# Editing a nanobody against a bacterial DUF302 protein

The target is a bacterial protein containing a DUF302 domain. Its site combines helices, strands and loops, with hydrophobic side chains lying near several charged ones. The binder is a 118-residue nanobody, numbered sequentially rather than by an antibody scheme.

Target: MQQLDYTVETKNNFEDTVISIEAKAQEKGFRVLAVHDVKATLESKGFNRDPLTIIEICNAKYASEVLAKDIKLALMLPCPICVYVEDNKTFISAMRPAAIPDFFPEADIKTIADEVDKIVVSILDEIK

Starting binder: QVQLVETGGGLVQAGGSLRLSCATSGFLELAILMGWYRQAPGKERELVASIIGDDRTNYADSVKGRFTISRDNAKNTISLEMNSLKPDDTAVYYCNIWSRLYPPGSNWGQGTQVTVSS

Every structure and binding effect described here is computed, not measured. Each round edits the template, the best design so far.

## Round 1: I52M/P103D

The binder's Ile52, in CDR2, rests on target Phe103 and Phe104, while its CDR3 Pro103 contacts target Leu52 and Tyr84. I52M/P103D sharply reduces predicted binding. No reliable pose emerges. A charge on a hydrophobic patch may be costly, as may a more flexible side chain at 52.

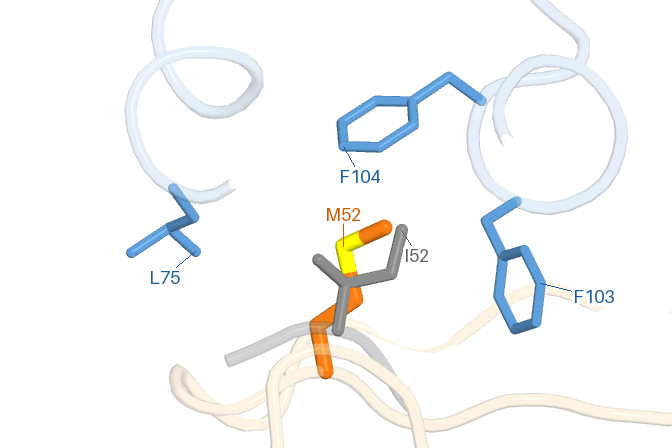
I52M laid onto the template's pose, with the old side chain gray, the new one orange, and target Leu75, Phe103 and Phe104 blue. Throughout, dashed lines are the polar contacts of just the one model drawn; only those that persist from model to model count as bonds in the text.

## Round 2: D54W/R100Q

Binder Asp54 (CDR2) has no consistent contact. Arg100 (CDR3) forms a salt bridge with target Glu56, hydrogen-bonds to the Leu77 and Pro78 backbone, and touches Pro80. The D54W/R100Q variant is predicted to be a much weaker binder than the template. Its placement is uncertain, plausibly because neutral glutamine cannot keep the salt bridge.

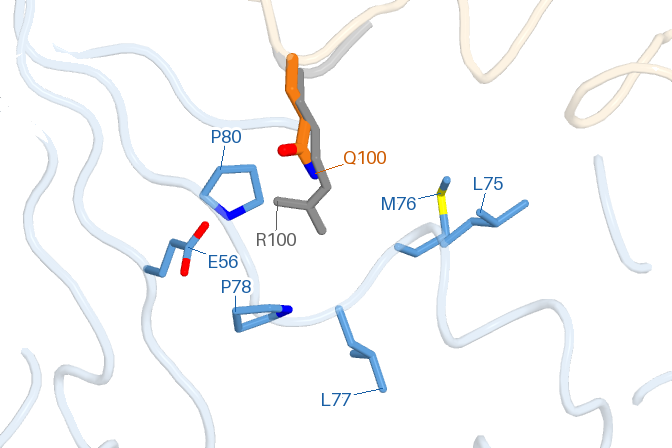
R100Q with target Glu56, Leu75, Met76, Leu77, Pro78 and Pro80.

## Round 3: L33R/S106R

Binder Leu33 (CDR1) sits against target Met76 and Phe103, and Ser106 (CDR3) grazes Asp5. Modelled together, L33R/S106R greatly weakens binding. The complex is not dependably placed; burying arginine among nonpolar groups is one likely cause.

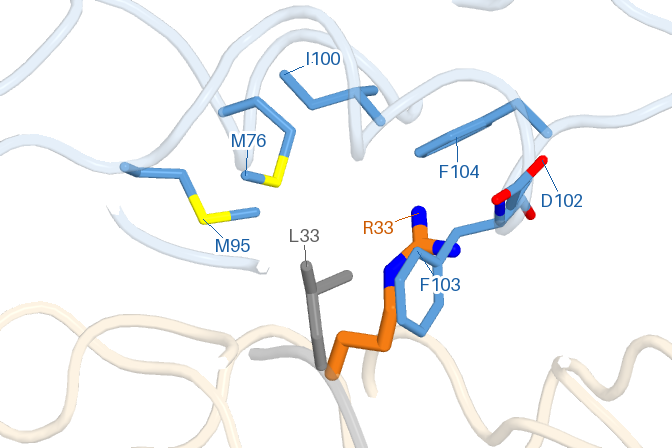
L33R laid onto the template's pose, near target Met76, Met95 and Phe103.

## Round 4: I52L/S106D

These edits again replace binder Ile52, on the target's phenylalanine pair, and Ser106, beside target Asp5. I52L/S106D cuts predicted binding steeply. No trustworthy pose results. The new aspartate may repel Asp5, or leucine's different branching may fit poorly.

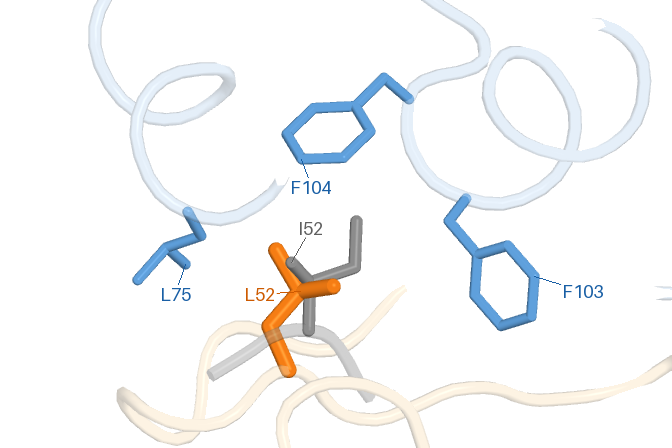
I52L with target Leu75, Phe103 and Phe104.

## Round 5: L101E

Binder Leu101, in CDR3, makes no lasting contact with the target. The L101E variant is a stronger predicted binder and becomes the template.

Glu101 only brushes target Leu52 and Ile54, which hardly explains the gain. Elsewhere, binder Arg45 now meets target Met1, and Arg100 hydrogen-bonds to the Leu75 backbone, so the effect may be indirect.

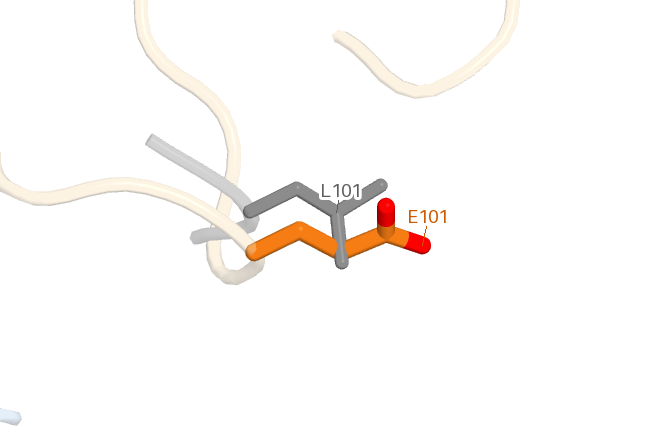
L101E, with no target residue close enough to draw.

## Round 6: W98Y/R100K

Binder Trp98 (CDR3) spans target Met76, Pro80 and Met95, while Arg100 holds Glu56 and the Leu75 and Pro78 backbone. In the model, W98Y/R100K weakens binding.

Tyr98 loses Pro80. Lys100 bonds to the Leu75 and Leu77 backbone and touches Met76, but gives up the salt bridge, suggesting that positive charge alone cannot replace arginine's reach and shape.

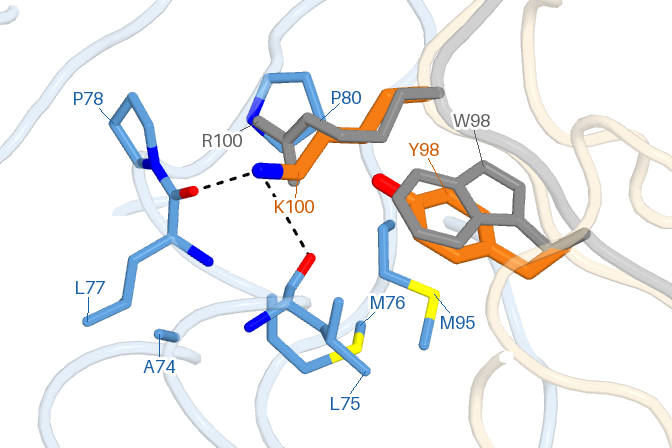
W98Y/R100K with target Leu75, Met76, Leu77, Pro78, Pro80 and Met95.

## Round 7: R100Y/P104F

Binder Arg100, the partner of target Glu56, changes along with CDR3 Pro104, which contacts target Asp5 and Met95 and makes a backbone hydrogen bond to Ser93. R100Y/P104F greatly reduces computed binding. The pose is unresolved. Tyrosine cannot supply the salt bridge, though either edit could be responsible.

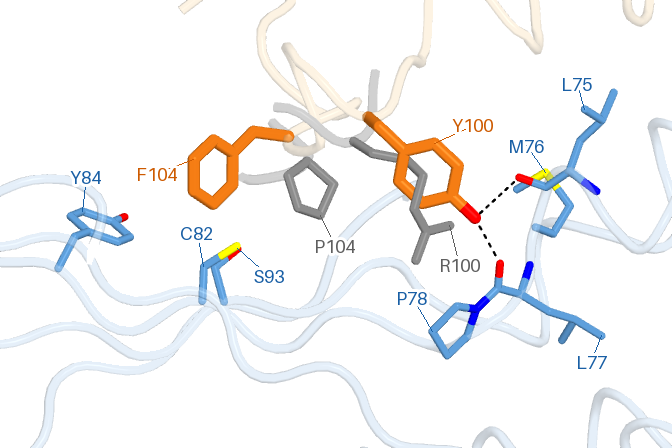
R100Y/P104F with target residues including Leu75, Pro78, Cys82 and Tyr84.

## Round 8: L33F/P104Y

Aromatic rings replace binder Leu33, on target Met76 and Phe103, and Pro104, by target Asp5, Ser93 and Met95. This variant is expected to bind far more weakly than the template. With no credible pose to inspect, crowding by either ring remains a guess.

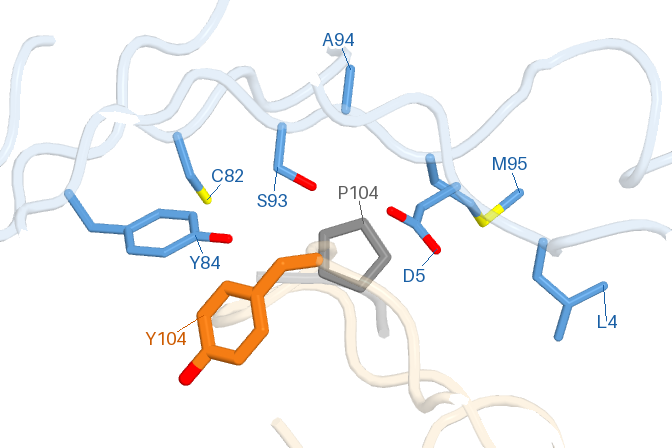
P104Y with target Leu4, Asp5, Cys82, Tyr84, Ser93 and Met95.

## Round 9: W98Y

This time only binder Trp98 changes, over target Met76, Pro80 and Met95. On its own, W98Y weakens predicted binding. Tyrosine keeps both methionines but misses Pro80, probably because one ring covers less surface than tryptophan's two.

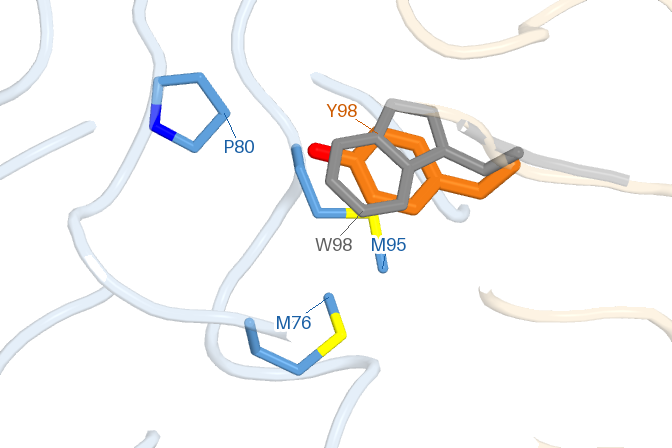
W98Y with target Met76, Pro80 and Met95.

## Round 10: L33P/S106R

Binder Leu33 lies on target Met76 and Phe103, and Ser106 now makes a backbone hydrogen bond to Asp5. L33P/S106R severely reduces modelled binding. No convincing pose appears. Proline may distort CDR1, but S106R, shared with round 3, is also a suspect.

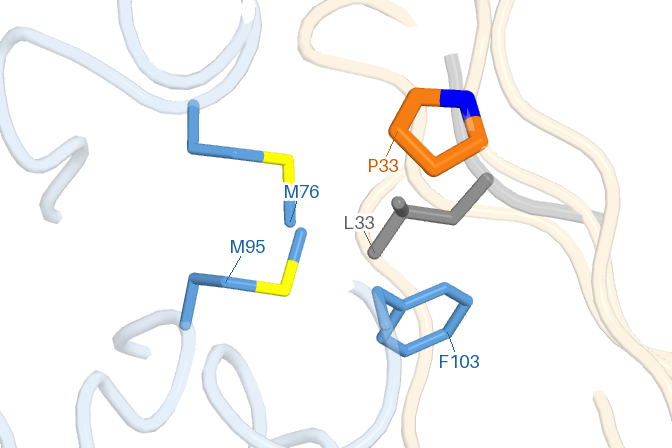
L33P with target Met76, Met95 and Phe103.

## Round 11: M34I/P104Y

Binder Met34 (CDR1) only skims target Phe103, while Pro104 engages Asp5, Ser93 and Met95. The M34I/P104Y variant is predicted to bind more strongly and becomes the template.

Ile34 remains marginal. Tyr104 trades proline's contacts for target Tyr84, and binder Arg100 loses its bond to Leu75. Aromatic packing may help, though neither edit is tested alone. Since tyrosine is tolerated here, L33F looks the likelier problem in round 8.

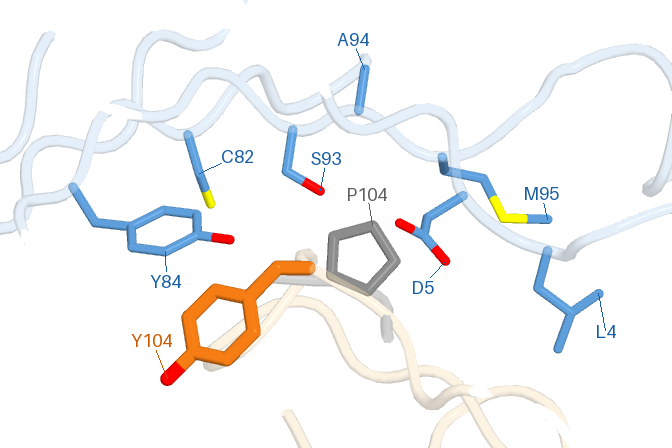
P104Y with target Leu4, Asp5, Cys82, Tyr84, Ser93 and Met95.

## Round 12: N96L

Binder Asn96, at the base of CDR3, leans on target Leu4. The single edit N96L weakens computed binding. Leucine still touches Leu4, so the contacts leave this result unexplained.

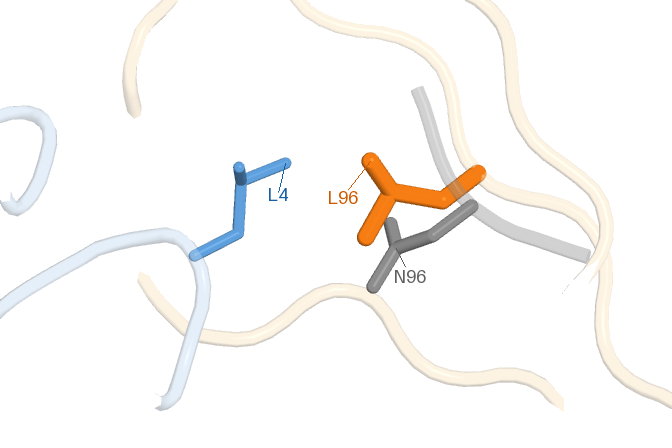
N96L beside target Leu4.

## Round 13: N58S/W98Y

Binder Asn58 (CDR2) lightly touches target Phe103 and Pro105 in this template, and Trp98 still covers Met76, Pro80 and Met95. N58S/W98Y lowers predicted binding by a large margin.

Ser58 just reaches Pro105, Tyr98 keeps only Met95, and binder Glu44 loses its hydrogen bond to the target's Met1 backbone. Two smaller side chains probably leave the interface underfilled.

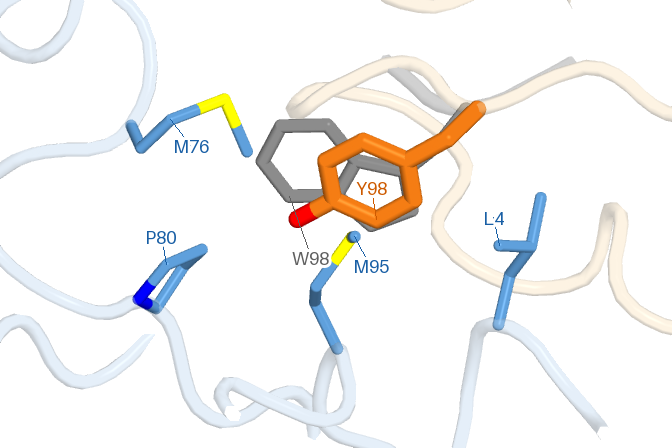
W98Y with target Leu4, Met76, Pro80 and Met95.

## Round 14: W98Y

Binder Trp98, on target Met76, Pro80 and Met95, is now edited alone in the same template. The W98Y variant is a weaker predicted binder. Pro80 and the Glu44 hydrogen bond are lost, but Met76 stays. The drop is smaller than in round 13, suggesting that N58S adds its own cost there.

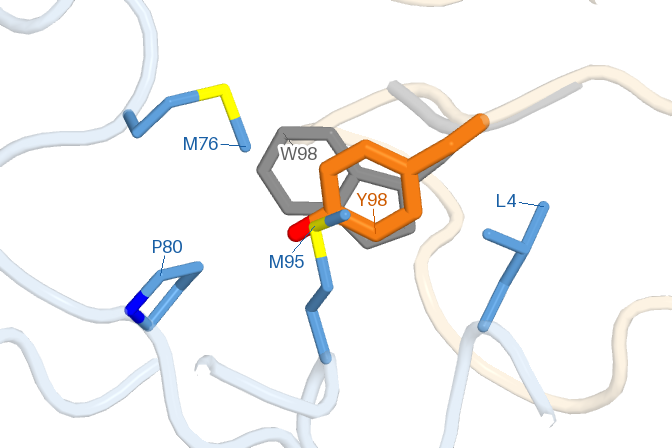
W98Y against target Leu4, Met76, Pro80 and Met95.

## Round 15: I52V/G105F

Binder Ile52 contacts target Phe103 and Phe104, while CDR3 Gly105 scarcely reaches Asp5 and Ser93. Together, I52V/G105F strengthens predicted binding, and both edits are kept.

Val52 retains both phenylalanines. Phe105 nestles against target Leu4, Asp5, Met95 and Phe103, with a backbone hydrogen bond to Asp5. Binder Tyr37 gains target Leu4, Tyr104 gains Cys82, and Arg100 regains Leu75. The ring plausibly fills space that glycine leaves empty, although its contribution is not isolated.

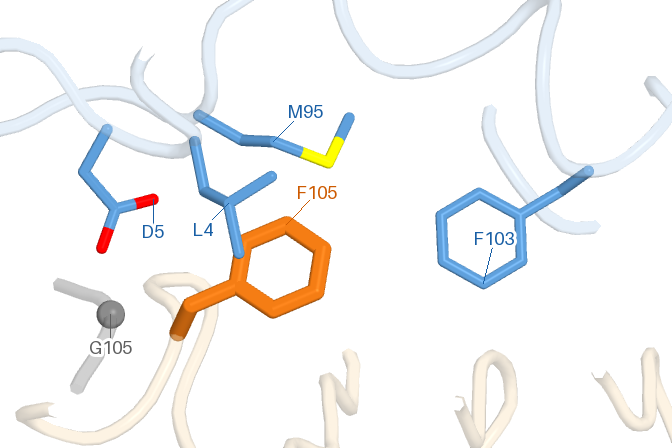
G105F with target Leu4, Asp5, Met95 and Phe103.

## The final design

The best design carries M34I/I52V/L101E/P104Y/G105F. It is predicted to bind far better than the starting nanobody, with a confidently modelled interface.

Final binder: QVQLVETGGGLVQAGGSLRLSCATSGFLELAILIGWYRQAPGKERELVASIVGDDRTNYADSVKGRFTISRDNAKNTISLEMNSLKPDDTAVYYCNIWSREYPYFSNWGQGTQVTVSS

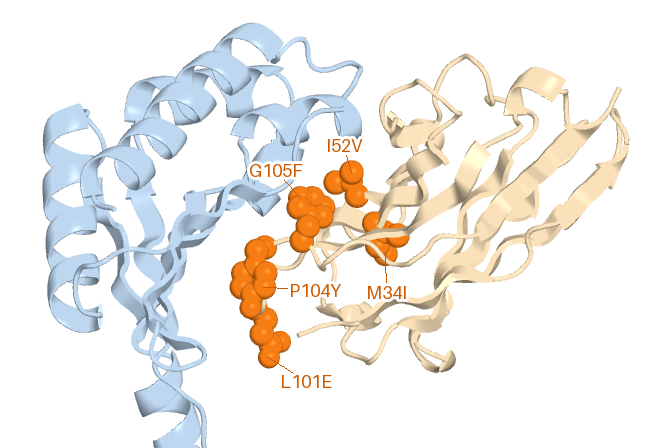
The final complex, with the target pale blue, the binder pale orange and the changed side chains as orange spheres.

## What this target wants

The predictions favor hydrophobic coverage of target Met76, Pro80, Met95 and Phe103. In the binder, that means leucine at 33, tryptophan at 98 and a beta-branched valine or isoleucine at 52. Aromatics at 104 and 105 extend the packing to target Cys82 and Leu4, though both arrive in paired edits.

Around this core, the favored designs keep binder Arg100 for target Glu56 and nearby backbone carbonyls, and Arg56, never edited, for Asp70. They also retain Asn58, Asn96 and Pro103, and prefer glutamate to leucine at the peripheral position 101.

The clearest edits to avoid are W98Y and N96L, each predicted to weaken binding alone. Paired edits also argue, less directly, against replacing Leu33 or Arg100 and against placing charges at binder positions 103 or 106.